# Residue replacements in a minibinder for a DUF4468 protein

The target was a DUF4468 domain-containing protein from Ignavibacteriota.

Target sequence: MKYIYFLLLLSGLVTAQTNTANWKPIYDAGGQSLYIDVEDLSRFTGDDVYVWARQKFSIPIVIETISEKIHYALTYYLINKKLQRYSMLEVIYYDEDFNVLKSFSYNRKSTNEGYQYNYPILKGSDVEMILNKCMEYIPNEKK

Starting minibinder: MKRTIRIEDDDEELELPLSEDFEVEPKSGDESIELRKKGDRLTARVNGTSISAGSNSRSFAHALQHLAPDVFFELVDN

Backbone model:
Amino acid sequence: MKYIYFLLLLSGLVTAQTNTANWKPIYDAGGQSLYIDVEDLSRFTGDDVYVWARQKFSIPIVIETISEKIHYALTYYLINKKLQRYSMLEVIYYDEDFNVLKSFSYNRKSTNEGYQYNYPILKGSDVEMILNKCMEYIPNEKK
Amino acid sequence: MKRTIRIEDDDEELELPLSEDFEVEPKSGDESIELRKKGDRLTARVNGTSISAGSNSRSFAHALQHLAPDVFFELVDN
């Protein structure tokens, strides 16, 4: 099937960034989608959650220094559940055919300055939905 | 559809009719933020780099969050 070909390409990219991936949808309709990888989430019982998100954009991003339109993104989020703040640690942009266009790496955890969470989680935002979905896979330390 | 943006030098908020084409230029030469809307595309030029996506789209929100976070948080209308 032609969709299996595209899924294998995406899975290959995700597998390179996690050993095993388990993508769950937050939304997937109208030519846009958001998935998170829930495979390793149960280990995040403290305040911090690290999660890969995979997005398809219905309206592509155009950045002047990038010659092709950006149709997909893979984003590594650090989300603090207690503070309700987040950072984007890594962003990988792809064209319509899933070729890498540009990657952005930001400082992972500011261990030196102690200020790791740059931005508040806004109500109604994708990051809020990502955190809510993550919490479905993170136990409340119940036994 | 209207969004409020804060022009950094003036500390003013502008309500933009996102359904119409527009351009917002810095009031002085020391401001590096420029915002334009043409059709369904919203363009932000921050420090010489242009970022364009659909207005009110998740793609625009995604790009600005890490490339121009100050612009993103000024544009978000809660």

All structures and binding effects described here were predicted by computation, not measured.

## F73H

Binder Phe73 lay against target Tyr119, Pro120 and Leu122. Histidine was predicted to be harmless, and the starting design remained the parent, the best design so far. His73 kept those neighbors and hydrogen-bonded to target Tyr86, a gain perhaps offset by contacts lost at binder Arg58 and His62.

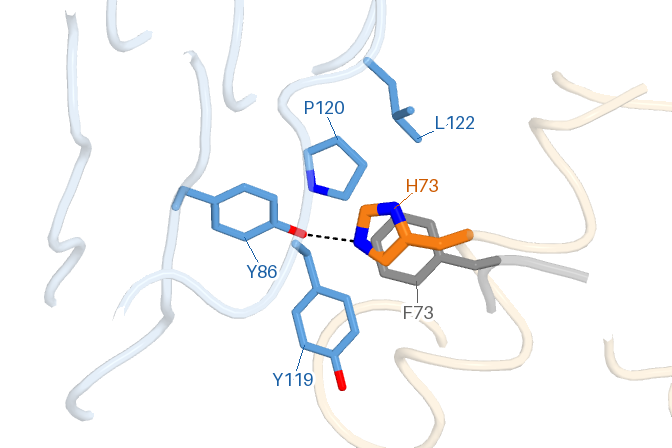
F73H, with the old side chain gray, the new one orange, and target Tyr86, Tyr119, Pro120 and Leu122 blue. Throughout, dashed lines are the polar contacts of just the one model drawn; some don't hold up in repeat predictions, and the text doesn't count them.

## A63F

Ala63, in the binder's helix, rested on target Ile61. Its replacement by phenylalanine was predicted to be harmful. The variant could not be placed reliably, possibly because a ring overfilled a space suited to a methyl group.

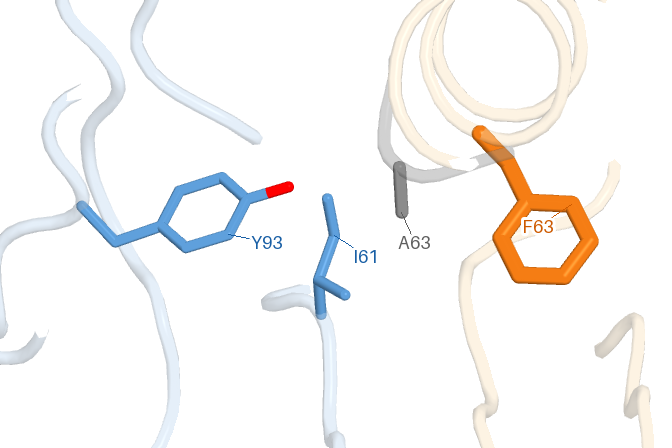
A63F beside target Ile61 and Tyr93.

## R41N+L67I

Binder Arg41, on a strand, had no lasting target contact, while helical Leu67 met target Phe104. Together, asparagine and isoleucine were predicted to be harmless, but were not kept. The binding geometry was uncertain and offered no explanation.

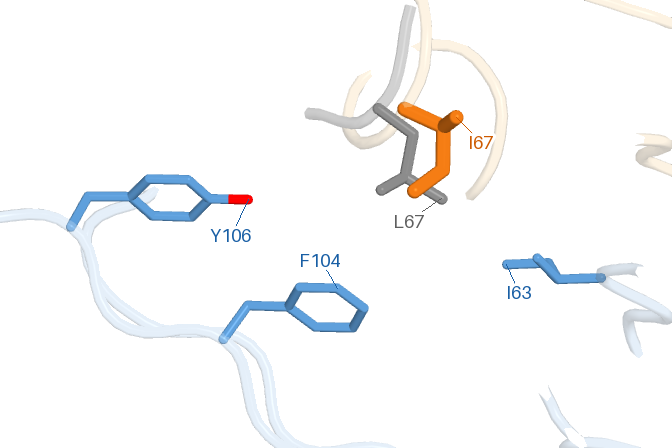
L67I near target Ile63, Phe104 and Tyr106.

## F60L

Phe60 sat in the binder's helix without consistently touching the target. Leucine was predicted to be helpful, and this variant became the parent. Leu60 also stayed off the target, but binder Arg6 reached target Leu122, Gln65 switched its hydrogen bond from target Tyr86 to Tyr119, and His62 lost some packing. The benefit was presumably indirect, perhaps a resettling of the helix.

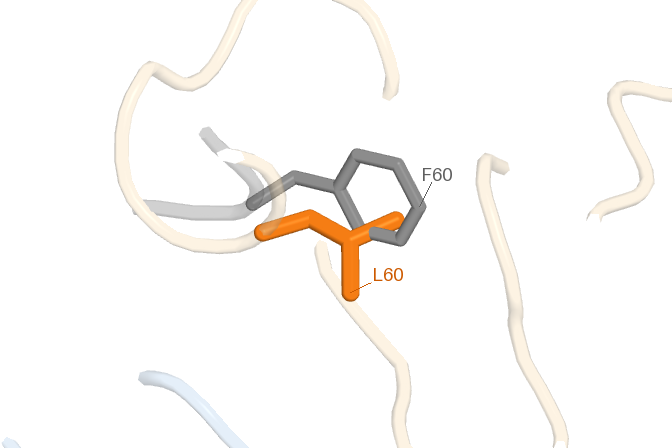
F60L, with no target residue near enough to draw.

## E74D

Glu74, on the binder's last strand, hydrogen-bonded to target Tyr86 and touched Leu122 and Ser125. Shortening it to aspartate was predicted to be harmful. No dependable arrangement emerged; since the charge was conserved, reach probably mattered.

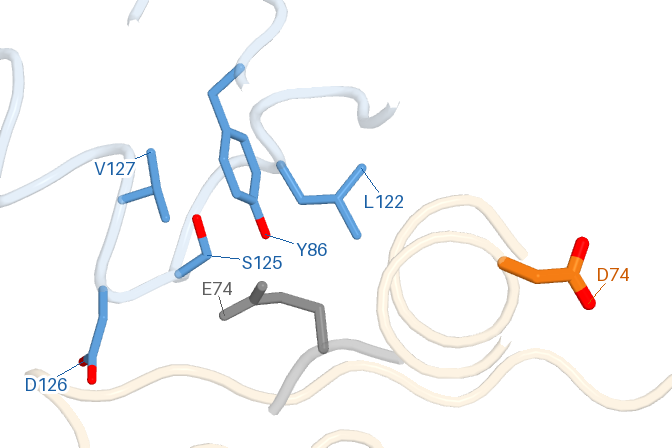
E74D overlaid on the parent's pose, with target Tyr86, Leu122 and Ser125.

## Q65M

The binder's helical Gln65 contacted target Met88 and hydrogen-bonded to Tyr119. Methionine was predicted to be very harmful, and the binding mode became uncertain. Methionine is similar in size but lacks the amide, suggesting that this position depended on hydrogen bonding.

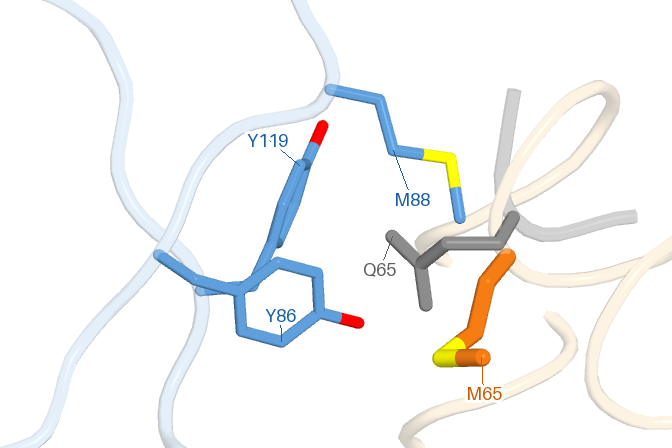
Q65M among target Tyr86, Met88 and Tyr119.

## F72Q

From the binder's last strand, Phe72 touched target Tyr86, Tyr119, Pro120 and Leu122. Glutamine was predicted to be helpful and was carried forward. Gln72 stayed against target Tyr119 and Pro120 and hydrogen-bonded to the Pro120 backbone, while binder Ala53 met target Ile61. Satisfying a backbone carbonyl may have outweighed the lost aromatic packing.

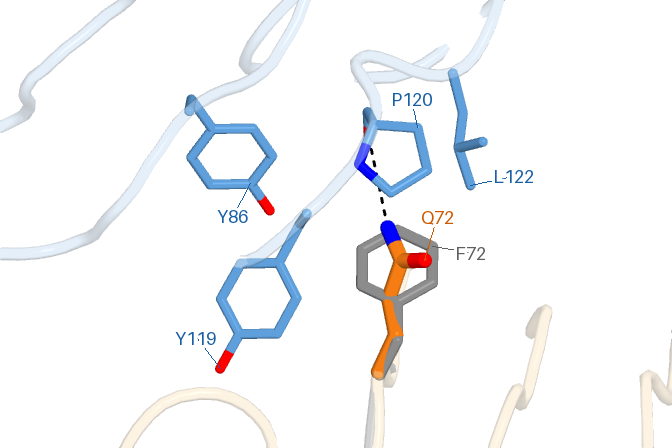
F72Q with target Tyr86, Tyr119, Pro120 and Leu122.

## A53P+V71Y

In the binder's loops, Ala53 rested on target Ile61 and Val71 grazed target Tyr119. The proline and tyrosine pair was predicted to be harmful. Pro53 only skimmed target Ile59 and Pro60, and Tyr71 remained peripheral. Losing the Ile61 contact may have outweighed new packing by binder Pro69 and Gln72, though neither replacement was tested alone.

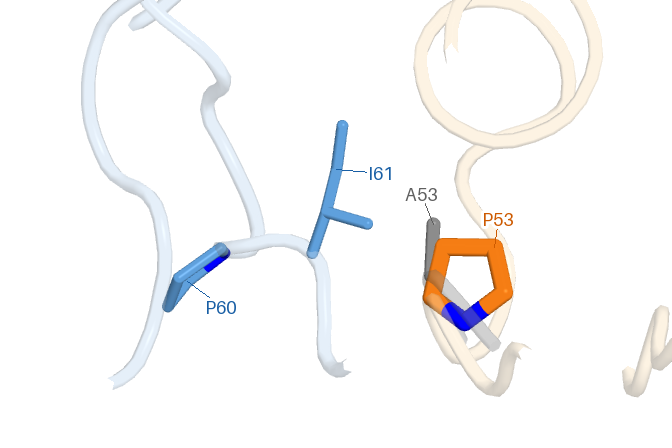
A53P beside target Pro60 and Ile61.

## T49D

Binder Thr49, on the strand paired with the target, lightly brushed target Ile63, Glu64 and Thr65. Aspartate there was predicted to be very harmful. Asp49 made little contact, and binder Ala53 and Asn56 lost their links to target Ile61 and Gln32, respectively. Repulsion from target Glu64 and aspartate's poor fit to strands were plausible causes.

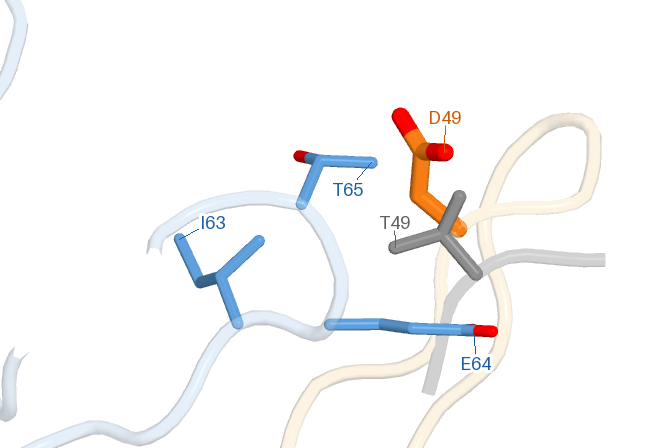
T49D near target Ile63, Glu64 and Thr65.

## E74P

Proline replaced binder Glu74, the hydrogen-bond partner of target Tyr86 and neighbor of Leu122 and Ser125. The change was predicted to be very harmful. The complex could not be modelled with confidence. Like aspartate, proline probably could not reach Tyr86, and it may also have distorted the strand.

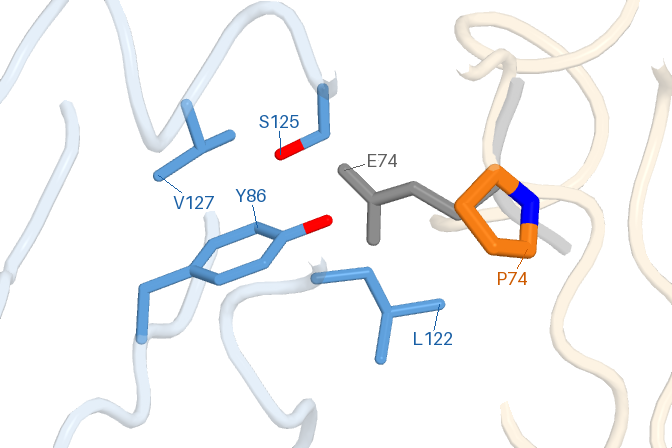
E74P with target Tyr86, Leu122, Ser125 and Val127.

## E8I+T49I

Glu8, on the binder's first strand, had no regular target partner, and Thr49 only skirted target Ile63, Glu64 and Thr65. Isoleucine at both sites was predicted to be very helpful, and both entered the parent. Ile8 settled against target Leu122 and Ile49 against target Thr65, while binder His66 and Gln72 gained packing. Nonpolar, strand-favoring side chains probably improved the fit, although the credit could not be divided.

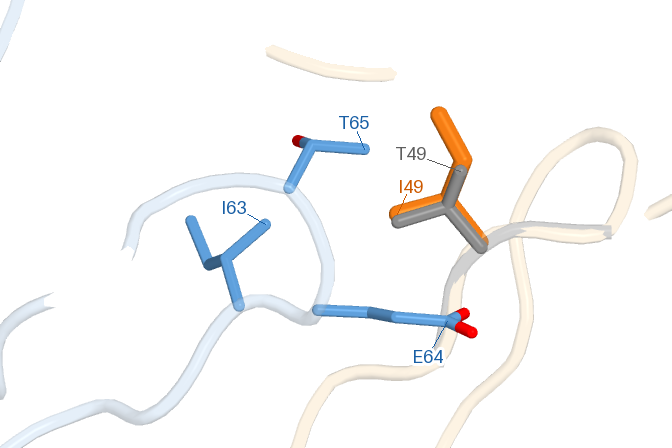
T49I near target Ile63, Glu64 and Thr65.

## S52K

Binder Ser52 paired with target Val62 through a hydrogen bond between backbones. Lysine was predicted to be harmless, leaving the parent unchanged. The bond persisted, presumably because it needed no particular side chain.

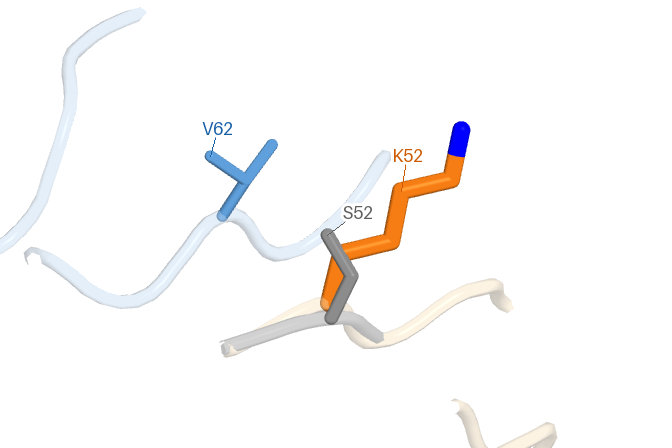
S52K beside target Val62.

## H66T

His66, in the binder's helix, lay among target Met88, Val91, Tyr93, Phe104 and Tyr106, hydrogen-bonding to the tyrosines. Threonine was predicted to be helpful and was retained. Thr66 still touched target Val91, Tyr93 and Phe104, bonded to Tyr93 and, through its backbone, to Tyr106. Binder His62 gained a bond to target Tyr93, Gln65 traded target Tyr119 for Tyr86 as its bonding partner, and Leu67 reached target Ile63. A smaller residue may have let the helix seat better.

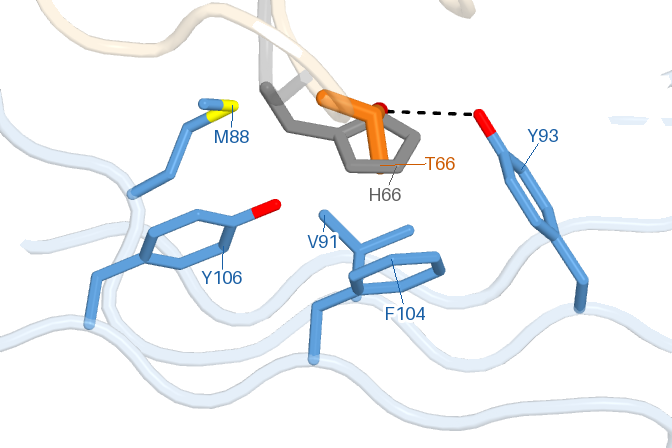
H66T among target Met88, Val91, Tyr93, Phe104 and Tyr106.

## N56D

Asn56, in a binder loop, hydrogen-bonded to target Gln32 and Ser58 and leaned on Ile59. Aspartate was predicted to be harmless but was not adopted. It bonded to target Ser58 and the backbone of Ser58 and Ile59, while binder Arg58 took over target Gln32 and Ile8 left target Leu122. Gains and losses apparently balanced.

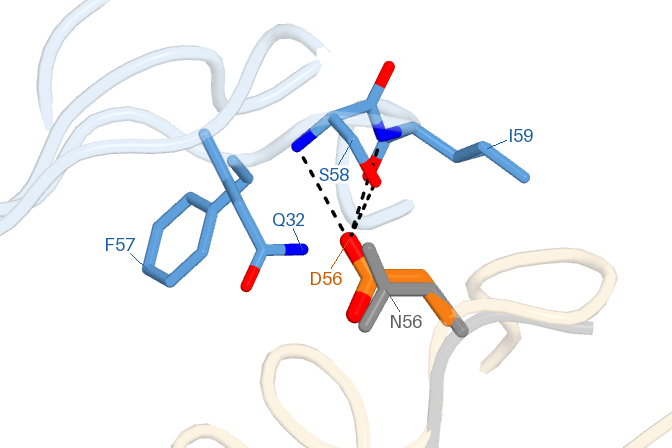
N56D with target Gln32, Phe57, Ser58 and Ile59.

## I51G

On the binder's pairing strand, Ile51 lay against target Ile63. Removing its side chain was predicted to be very harmful. Gly51 scarcely reached the target, and despite gains elsewhere, binder Ala53 and Asn56 lost packing. Glycine probably both removed hydrophobic surface and loosened the strand.

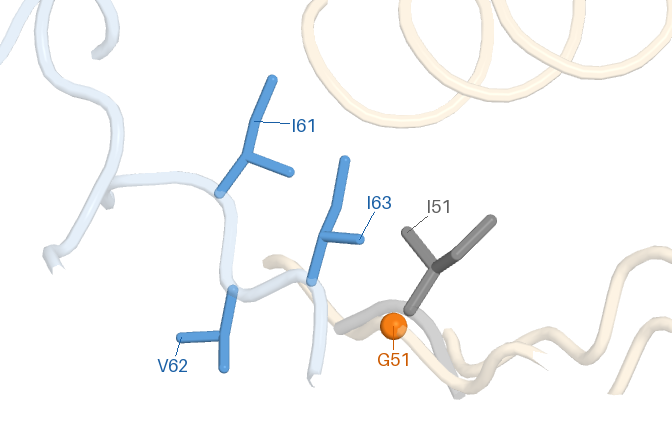
I51G beside target Ile61, Val62 and Ile63.

## S52R+D70F

Binder Ser52 held the backbone of target Val62, and loop residue Asp70 hardly reached target Lys109. Arginine and phenylalanine were jointly predicted to be harmless, and the parent stood. Arg52 kept the backbone bond and added packing against Val62, whereas Phe70 found no stable partner. Neither side chain seemed decisive.

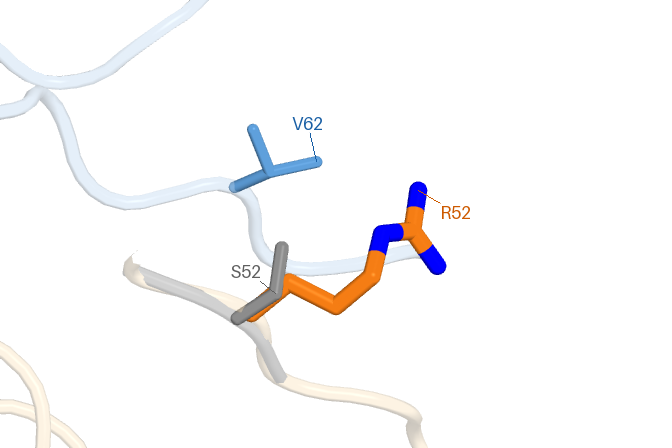
S52R beside target Val62.

## I49M+T66Y

Binder Ile49 touched target Thr65, while Thr66 sat against target Val91, Tyr93 and Phe104. This double replacement was predicted to be very harmful. Both new residues reached target Ile63, but Tyr66 lacked the bond to target Tyr93, and binder Ser50 and Leu67 lost packing against target Glu64 and Phe104, respectively. Crowding by tyrosine, methionine's weaker strand preference, or both could have been responsible.

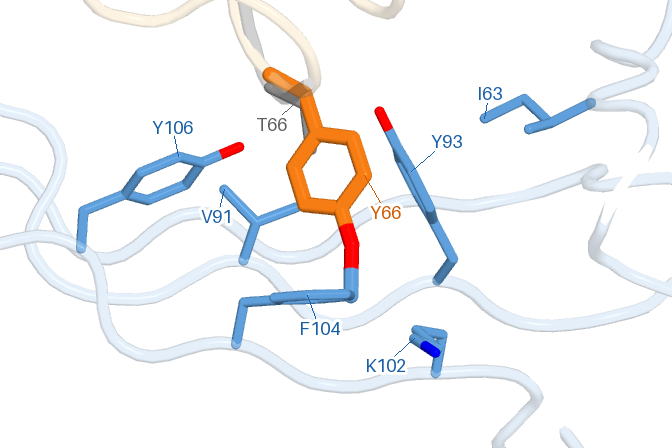
T66Y among target Ile63, Val91, Tyr93, Phe104 and Tyr106.

## N56S

Serine replaced binder Asn56, which linked its loop to target Gln32, Ser58 and Ile59. The variant was predicted to be harmless and was not carried forward. Ser56 kept only the Ile59 packing, but new hydrogen bonds from binder Arg58 to target Gln32 and from binder Ser59 to the target Ile59 backbone may have compensated.

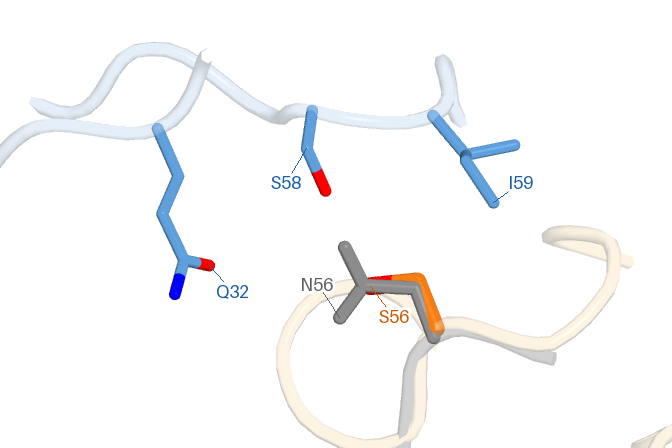
N56S with target Gln32, Ser58 and Ile59.

## The final design and what the target favored

The best design combined E8I+T49I+F60L+H66T+F72Q. It was predicted to bind far better than the starting design, with a confidently modelled interface.

Final sequence: MKRTIRIIDDDEELELPLSEDFEVEPKSGDESIELRKKGDRLTARVNGISISAGSNSRSLAHALQTLAPDVQFELVDN

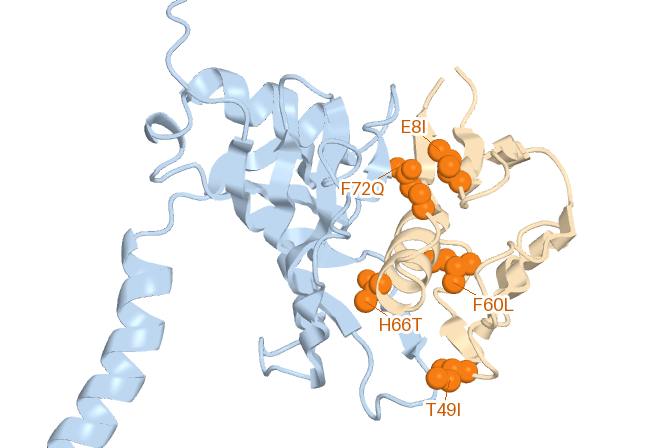
The final complex, with the target pale blue, the binder pale orange and the side chains changed from the start as orange spheres.

The predictions favored a binder strand whose backbone, at positions 50 and 52, paired with target Glu64 and Val62. Branched nonpolar side chains suited binder positions 49 and 51, although isoleucine at 49 was introduced only alongside Ile8, which met target Leu122.

Along the binder's helix, they favored a small residue at 63 against target Ile61, an amide at 65 near target Tyr86 and Tyr119, and a compact hydrogen-bonding residue at 66 against target Tyr93. Binder Arg58, salt-bridged to target Asp126, and His62, bonded to target Gln55, Thr75 and Tyr93, also carried the interface but were never varied. Leucine was preferred to phenylalanine at 60, off the contact surface. On the last strand, glutamine at 72 and glutamate at 74 supplied polar groups long enough to reach the target's Pro120 backbone and Tyr86, respectively.

Binder positions 52, 56 and 73 tolerated the replacements tried. The predictions disfavored aspartate at 49, glycine at 51, a bulky ring at 63, loss of the amide at 65, and aspartate or proline at 74.